The target is a response regulator from Pedobacter.

Target sequence: MKPKIFILEDDESIRDLYPYILGEENYDMSTFSCAKDFKKKIREIPQMYILDVMLPDGNGLDIYKELQENPATANVPVLIMSAHEDPVYVRKQFPGVSFLAKPFDIVNLIDSVAKNIRLAGA

Starting binder sequence: MRREVFALIRESRELLVRGVTEAEEREIRAEQNEAVAAVMAWIEADPGDAARARRRARRAFRRAYREGGERHPNFRRYLARLRAIARERD

The two are predicted to dock like this:
Amino acid sequence: MKPKIFILEDDESIRDLYPYILGEENYDMSTFSCAKDFKKKIREIPQMYILDVMLPDGNGLDIYKELQENPATANVPVLIMSAHEDPVYVRKQFPGVSFLAKPFDIVNLIDSVAKNIRLAGA
Amino acid sequence: MRREVFALIRESRELLVRGVTEAEEREIRAEQNEAVAAVMAWIEADPGDAARARRRARRAFRRAYREGGERHPNFRRYLARLRAIARERD
Repeated sequence: MKPKIFILEDDESIRDLYPYILGEENYDMSTFSCAKDFKKKIREIPQMYILDVMLPDGNGLDIYKELQENPATANVPVLIMSAHEDPVYVRKQFPGVSFLAKPFDIVNLIDSVAKNIRLAGA
Repeated sequence: MRREVFALIRESRELLVRGVTEAEEREIRAEQNEAVAAVMAWIEADPGDAARARRRARRAFRRAYREGGERHPNFRRYLARLRAIARERD
């Protein structure tokens, strides 16, 4: 069974890029364009989340906080993606969270996802 | 072709941004992200979508060249190599 990844990303071009870069042969990926659609699937628990900070109807950091507060999802790895957030600020608020700036180094994205998935299986 | 694209990405990683400012690096990475997305869509397109995916890839190469490759020789060379891989589909 391929690891399941939920990806919350509102930019269509970047949302389409994730399956190609990460590879559908490696992961079962579900993409969501807004917080509302993501929350409709909140009862399905993936092996990893990728969350854009800037969303048309919310903030990915608030969603991350909700995931941490729910015991069912608290230990699921999360990668935070942002064009504008200061990594120092994000790490101060959420120590240990994986963070990547957009536009991203494609190698960093691939490696970060693989690392987070391995940690989830440990 | 997919493996060739990723080999190129890994090989070119540091050279792409050598000697550029932070703003230029953001521009180069944005255009690289878009070009790779379009090329992968073309390489992996089903026959019914191939023509649209090919046009998207050609448009992405033109934009990437105009927005980055004209000013950045290393990125221009990267785009030429990426395009050569994409043409193997043809």

Binding was never measured; all structures and outcomes here come from a structure prediction model.

## Round 1: R13S/R26K/A30V

Binder R13 salt-bridges to target D105, touches V107 and hydrogen-bonds to N108. Binder A30 rests on target P103, which R26 only grazes. How does R13S/R26K/A30V compare with the starting design, the initial parent sequence?

Result: It ranks worse. The serine hydrogen-bonds to target D105 but loses arginine's other contacts, while K26 and V30 both meet P103. The lost salt bridge may matter, though no swap is isolated.

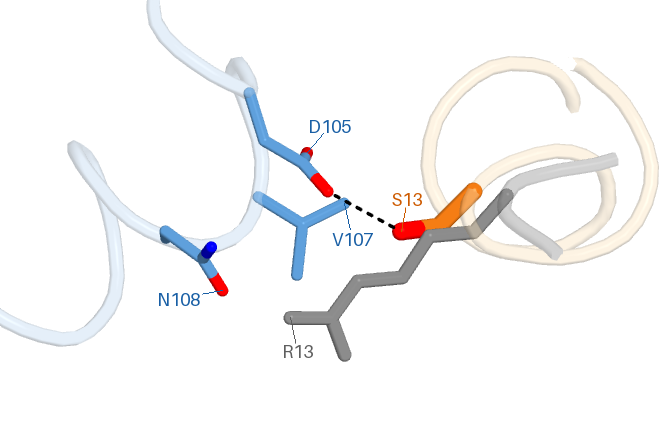
R13S beside target D105, V107 and N108, with the old side chain gray, the new one orange and target residues blue. Here and below, any dashes link polar atoms that lie close in one sampled model; some don't hold up in repeat predictions, and the text doesn't count them.

## Round 2: R13G/Q32L/E34Y

On the binder's second helix, Q32 touches target I106, and E34 lies near the similarly charged target D11. What does R13G/Q32L/E34Y do, changing both along with the arginine that pairs with target D105?

Result: The variant is far less likely to bind, by the model, and has no reliable placement. Glycine removes the side chain and may loosen the first helix, but the other swaps could also contribute.

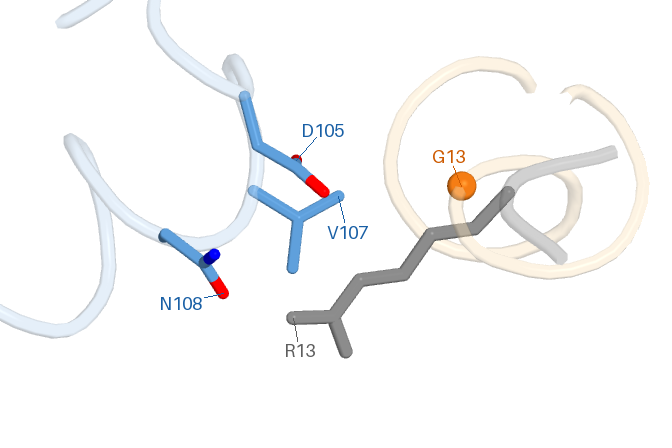
R13G with target D105, V107 and N108.

## Round 3: N33H

Binder N33 lies against target L17 and F104 and hydrogen-bonds to the F104 backbone. What happens when N33H puts a ring there?

Result: The ranking hardly moves, and the parent sequence stays. Histidine keeps those contacts and adds target P103 and I106. Losses elsewhere, including binder R29's salt bridge to target D105, may offset the gain.

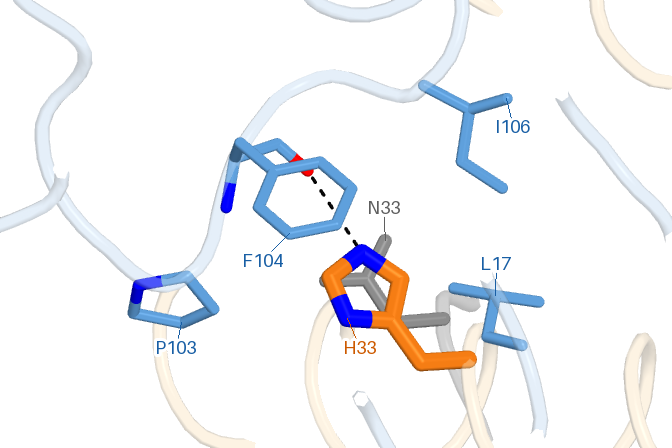
N33H among target L17, P103, F104 and I106.

## Round 4: E44K

Binder E44, further along the second helix, leans on target Y20. Does reversing its charge with E44K matter?

Result: Predicted binding is essentially unchanged, and the swap is not kept. Lysine also leans on Y20, suggesting that this contact depends on the side chain's carbon stem more than its charge.

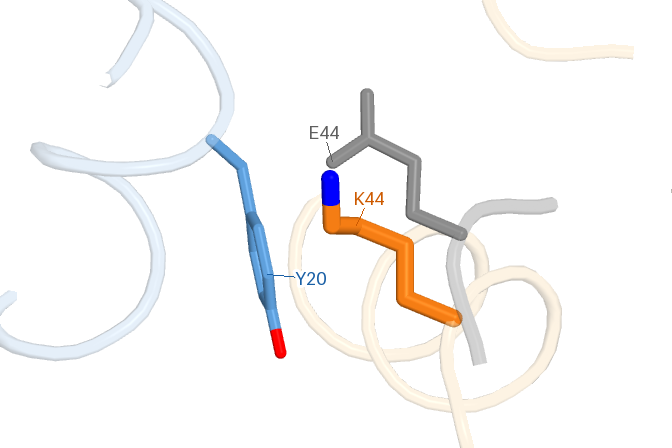
E44K next to target Y20.

## Round 5: R2K/R29Q/A30L

Binder R2 salt-bridges to target E25 and hydrogen-bonds to the Y20 backbone. Binder R29 pairs with target D105 and, like A30, touches P103. How does R2K/R29Q/A30L fare?

Result: The swaps are predicted to diminish binding. K2 keeps its salt bridge but loses the hydrogen bond, Q29 stays in contact without a charge pair, and L30 still meets target P103. The missing polar interactions are a plausible cause.

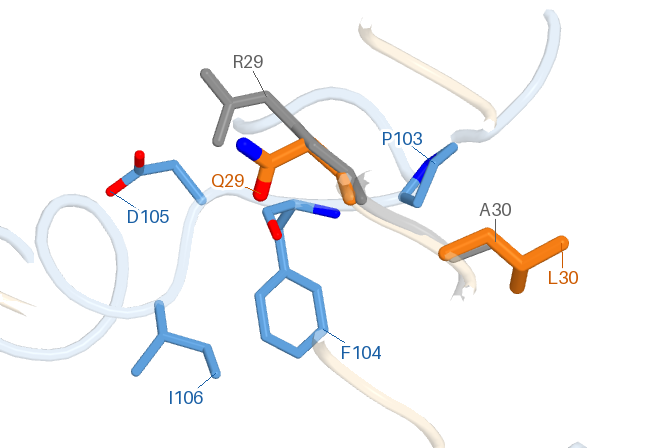
R29Q and A30L near target P103, F104 and D105.

## Round 6: F6L/V36I/A37L

Binder F6 covers target I21 and I110, while binder V36 meets target I106 and A37 meets L17. What comes of F6L/V36I/A37L, which reshapes these positions while keeping them nonpolar?

Result: The modelled interface deteriorates sharply. L37 spreads across target S13, D16, L17 and Y20, but L6 and I36 only skim the surface. Their poor fit may explain the drop, since side chains of similar greasiness can differ greatly in shape.

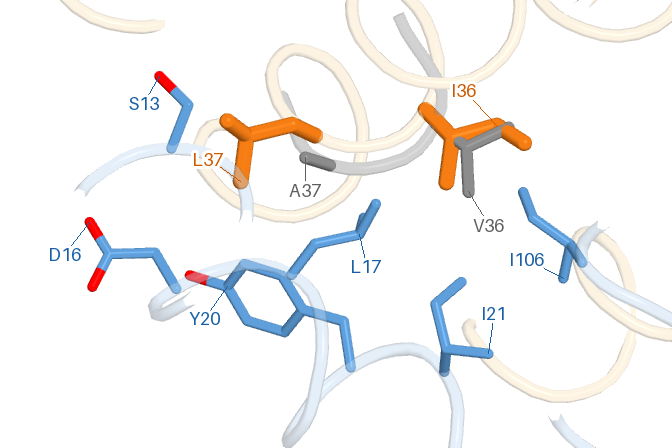
A37L and V36I facing target S13, D16, L17, Y20, I21 and I106.

## Round 7: A30E/Q32L/A37H

Binder A30, Q32 and A37 touch target P103, I106 and L17, respectively. How does this nonpolar stretch receive A30E/Q32L/A37H?

Result: The design ranks far worse, with no dependable bound structure. Replacing small alanines with a charge and a polar ring beside nonpolar residues could be costly, but there are no trustworthy contacts to confirm it.

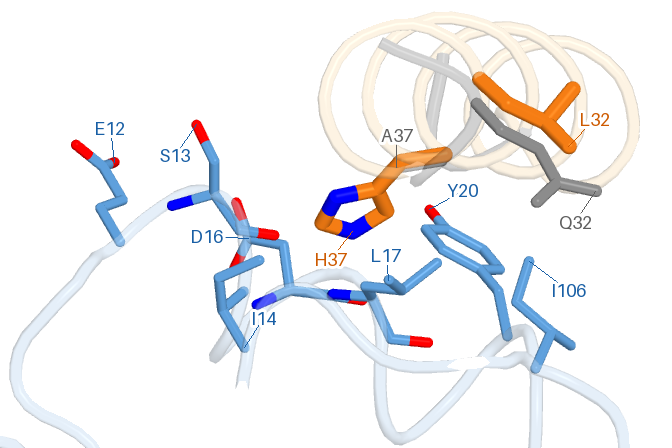
A37H and Q32L laid onto the parent's pose, near target S13, D16, L17, Y20 and I106.

## Round 8: R2E/R10T/A41P

Binder R2 pairs with target E25, and R10 pairs with target D111 while touching V107. Binder A41 sits against target Y20. What is the effect of R2E/R10T/A41P?

Result: By the model, binding becomes much less likely, and the binder's position is uncertain. E2 could repel target E25, threonine cannot form R10's salt bridge, and proline tends to disrupt a helix. Any of these may contribute.

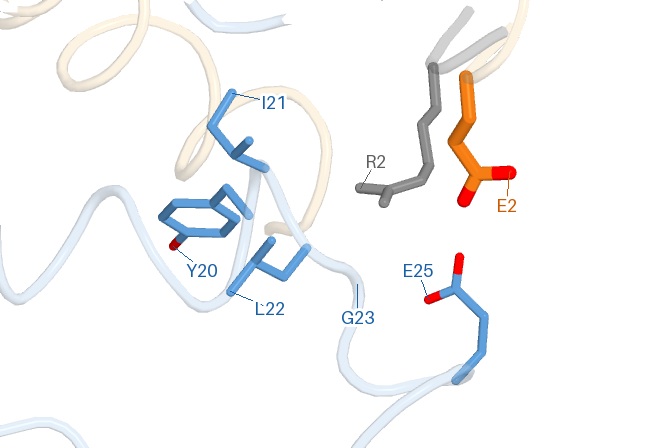
R2E superimposed on the parent's pose, beside target Y20, I21 and E25.

## Round 9: R2G/F6L/R29N

Binder R2 and R29 form salt bridges with target E25 and D105, and binder F6 contacts target I21 and I110. Where does R2G/F6L/R29N leave the design?

Result: It ranks far below the parent sequence, and the model cannot settle on a complex. Removing positive charges that face acidic target residues is a likely burden, though leucine's share is unknown.

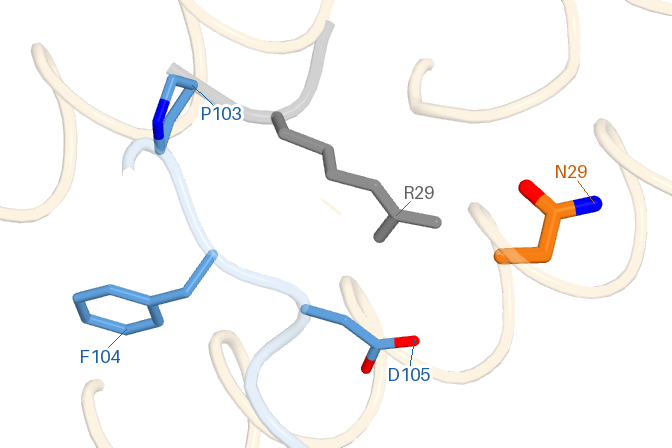
R29N laid onto the parent's pose, with target P103, F104 and D105.

## Round 10: F6M

The ring of binder F6, on the first helix, lies against target I21 and I110. What if F6M alone replaces it with a flexible chain?

Result: The swap is predicted to boost binding, and this variant becomes the parent sequence. Methionine holds on to target I21 but gives up I110. The contacts alone do not explain the gain; perhaps the unbranched chain lets the helix settle more comfortably.

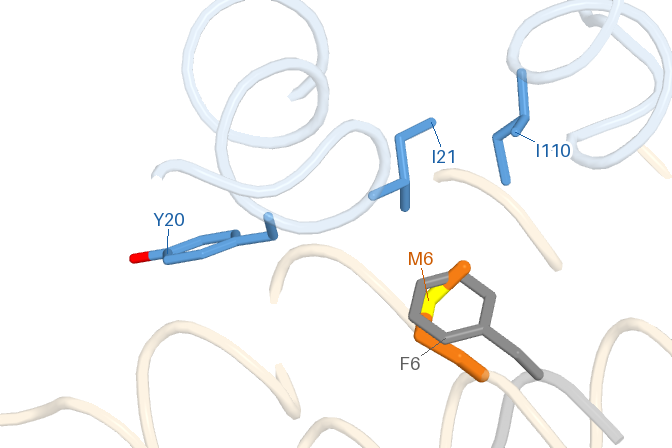
F6M beside target Y20, I21 and I110.

## Round 11: R29I/N33Q/M40W

Binder R29 pairs with target D105, N33 hydrogen-bonds to the target's F104 backbone, and M40 touches target Y20. How does the new parent respond to R29I/N33Q/M40W?

Result: Predicted binding falls steeply, and no reliable arrangement emerges. Isoleucine cannot make the salt bridge, the longer glutamine may misplace the hydrogen bond, and tryptophan may crowd Y20. These possibilities cannot be separated.

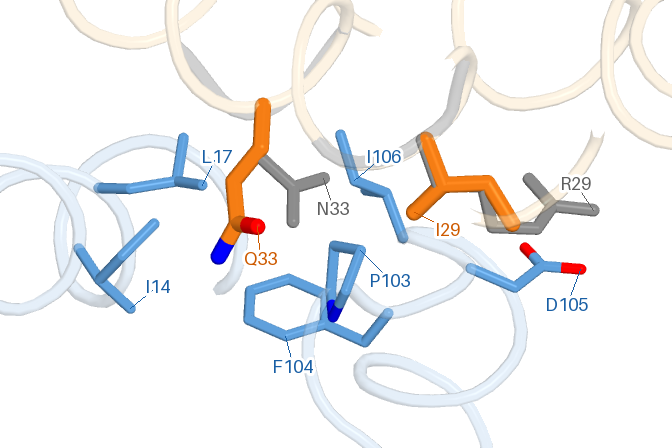
N33Q and R29I overlaid on the parent's pose, near target L17, P103, F104 and D105.

## Round 12: E34L

In the current parent, binder E34 hydrogen-bonds to target S13 but also sits near the negative target D11. What happens when E34L makes it nonpolar?

Result: The design ranks much worse. Leucine only brushes target S13 and L17, binder M6 shifts from target I21 to I110, and binder V36 loses L17. A polar group here seems to be worth more than relief from charge repulsion.

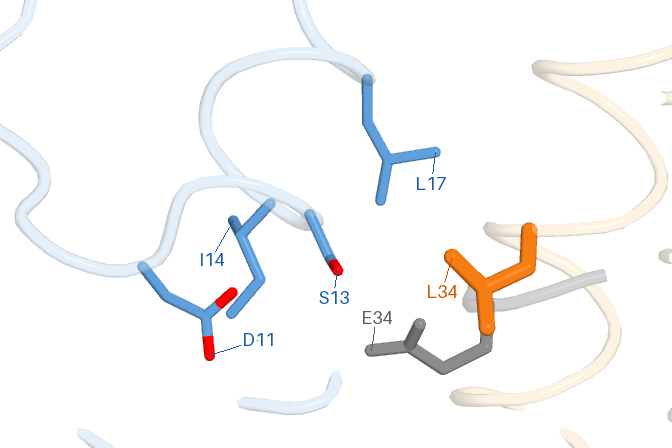
E34L with target D11, S13, I14 and L17.

## Round 13: R13S

Binder R13 still engages target D105, V107 and N108. What does R13S do without accompanying swaps?

Result: The variant is about as likely to bind, by the model, and is not adopted. Serine retains only the contact with target V107. The arginine's polar bonds therefore appear dispensable in this parent, a reason not to blame R13S alone for round 1.

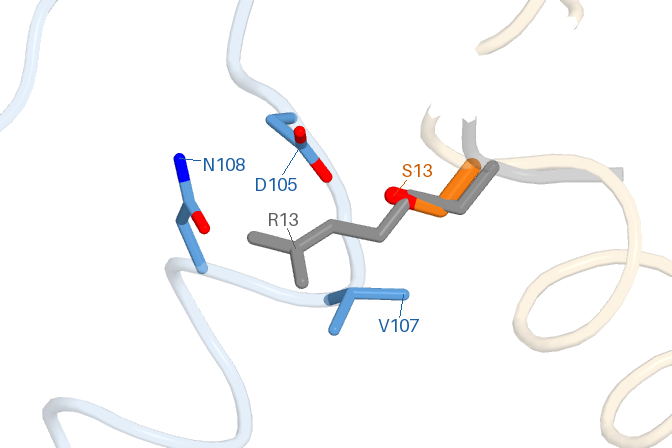
R13S facing target D105, V107 and N108.

## Round 14: R29K/V36I/E44P

Binder R29 salt-bridges to target D105, V36 touches target L17 and I106, and E44 meets target Y20. How does R29K/V36I/E44P turn out?

Result: The modelled interface deteriorates greatly. K29 stays beside target P103 and D105 but loses the salt bridge despite its charge. I36 trades target I106 for Y20, and P44 makes no consistent contact. Proline may distort the helix, although the other swaps are also suspects.

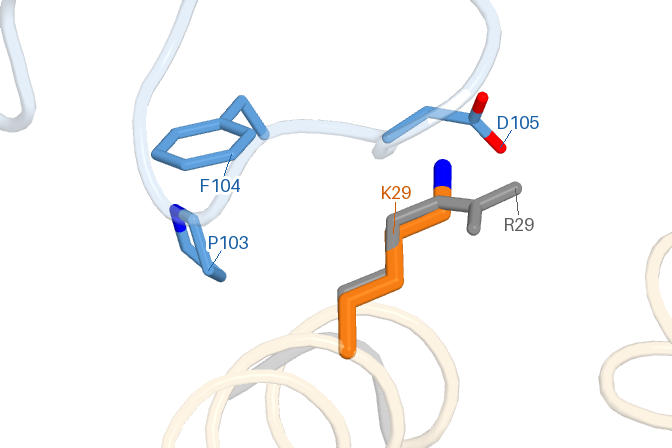
R29K near target P103, F104 and D105.

## Round 15: Q32E

Binder Q32 rests against target I106. Does Q32E, adding a negative charge with nearly the same shape, make a difference?

Result: The ranking is level, so the parent stands. Glutamate keeps the I106 contact, which probably relies on the carbon portion that both side chains share.

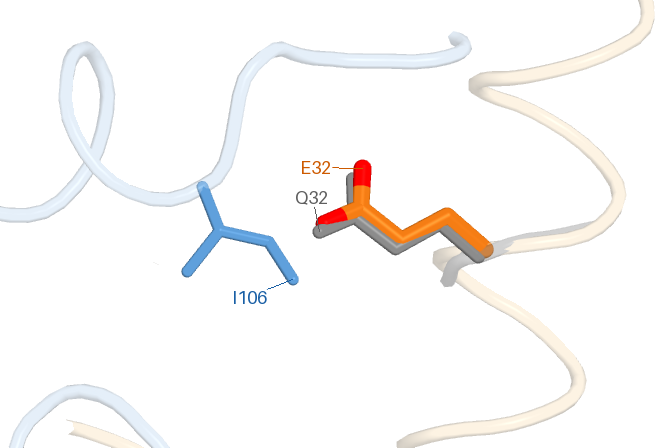
Q32E against target I106.

## Round 16: A37L

The methyl group of binder A37 touches target L17. What does the larger side chain of A37L bring on its own?

Result: Predicted binding holds steady, and the parent is retained. Leucine reaches target S13, D16, L17 and Y20, but binder Q32 loses target I106 and N33 no longer nestles against F104. These changes may cancel out. The tolerance also suggests that A37L alone does not account for round 6.

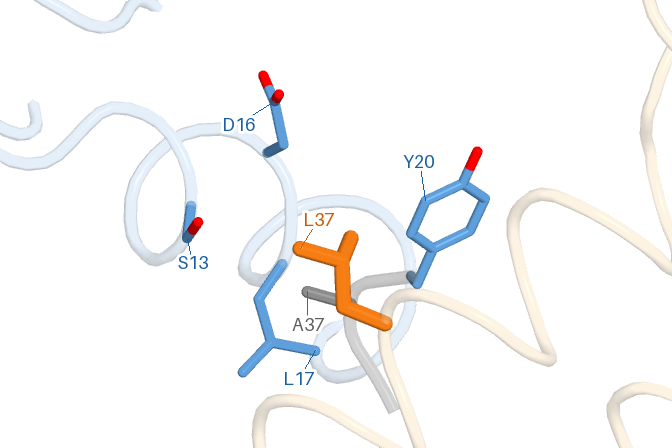
A37L among target S13, D16, L17 and Y20.

## Round 17: N33H/A37L/A41Q

Binder N33 contacts target L17 and F104, A37 touches L17, and A41 touches target Y20. What happens when N33H/A37L/A41Q joins two previously neutral swaps with an untested one?

Result: The modelled interface improves, and all three enter the parent sequence. H33 keeps the backbone hydrogen bond and adds target P103 and I106, L37 spans target S13, D16, L17 and Y20, and Q41 stays on Y20. This time no contacts are lost elsewhere, which may explain the gain. Since A41Q is never tested alone, the credit belongs to the combination.

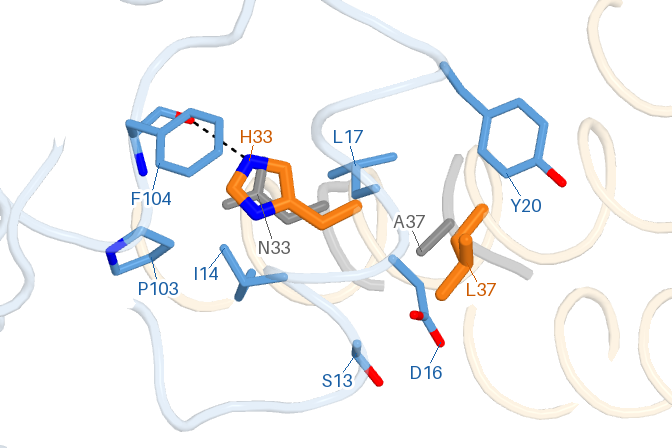
N33H and A37L with target S13, D16, L17, Y20, P103 and F104.

## Round 18: E34D

Binder E34 hydrogen-bonds to target S13. What follows when E34D keeps the acid but shortens it by one carbon?

Result: It ranks about the same, and E34 stays. Aspartate makes only glancing contact with target S13. Taken with round 12, this suggests that polar or acidic character matters more here than that particular hydrogen bond.

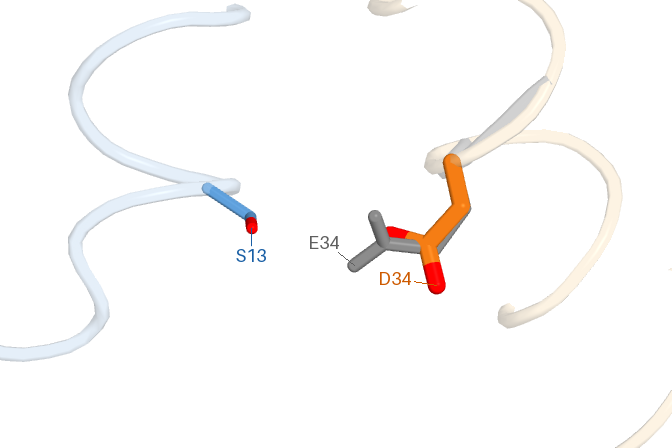
E34D beside target S13.

## The final design and what the predictions favor

The best design comes from round 17 and carries F6M/N33H/A37L/A41Q. It ranks far better than the start, and its interface is confidently predicted.

Final binder sequence: MRREVMALIRESRELLVRGVTEAEEREIRAEQHEAVLAVMQWIEADPGDAARARRRARRAFRRAYREGGERHPNFRRYLARLRAIARERD

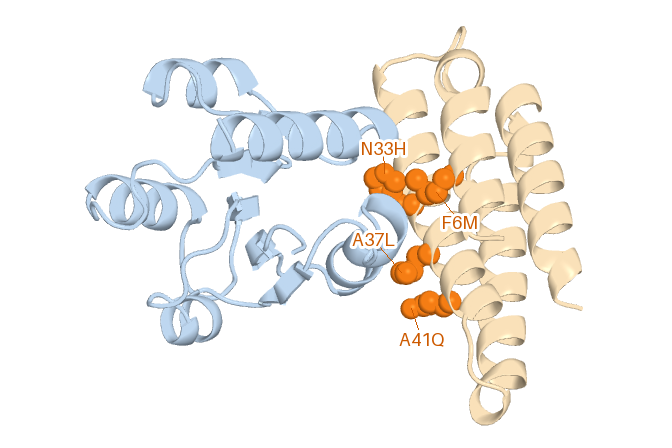
The final complex, with the target pale blue, the binder pale orange and side chains that differ from the start as orange spheres.

The predictions favor a binder that covers the target's largely nonpolar surface at L17, Y20, I21, P103, F104 and I106. On the binder's first helix, methionine is preferred to phenylalanine at position 6, against target I21, while I9 meets target I106. On the second, H33, L37 and Q41 are favored together: a ring that hydrogen-bonds to the target's F104 backbone, a larger nonpolar chain across L17 and Y20, and an amide side chain that joins binder M40 on Y20.

Around this patch, the model favors an acidic residue at binder position 34, near target S13. Arginines at 2 and 29, opposite target E25 and D105, look worth keeping, although they are only ever changed alongside other swaps. Binder positions 13, 32 and 44 tolerate the single swaps tried.

The clearest thing to avoid is leucine at 34. Designs with proline or glycine swapped into the helices, leucine at 6 or 32, or isoleucine at 36 also rank far worse, though always with several swaps at once. More contacts alone do not ensure better predicted binding, so each swap is best judged by what it does to the rest of the interface as well.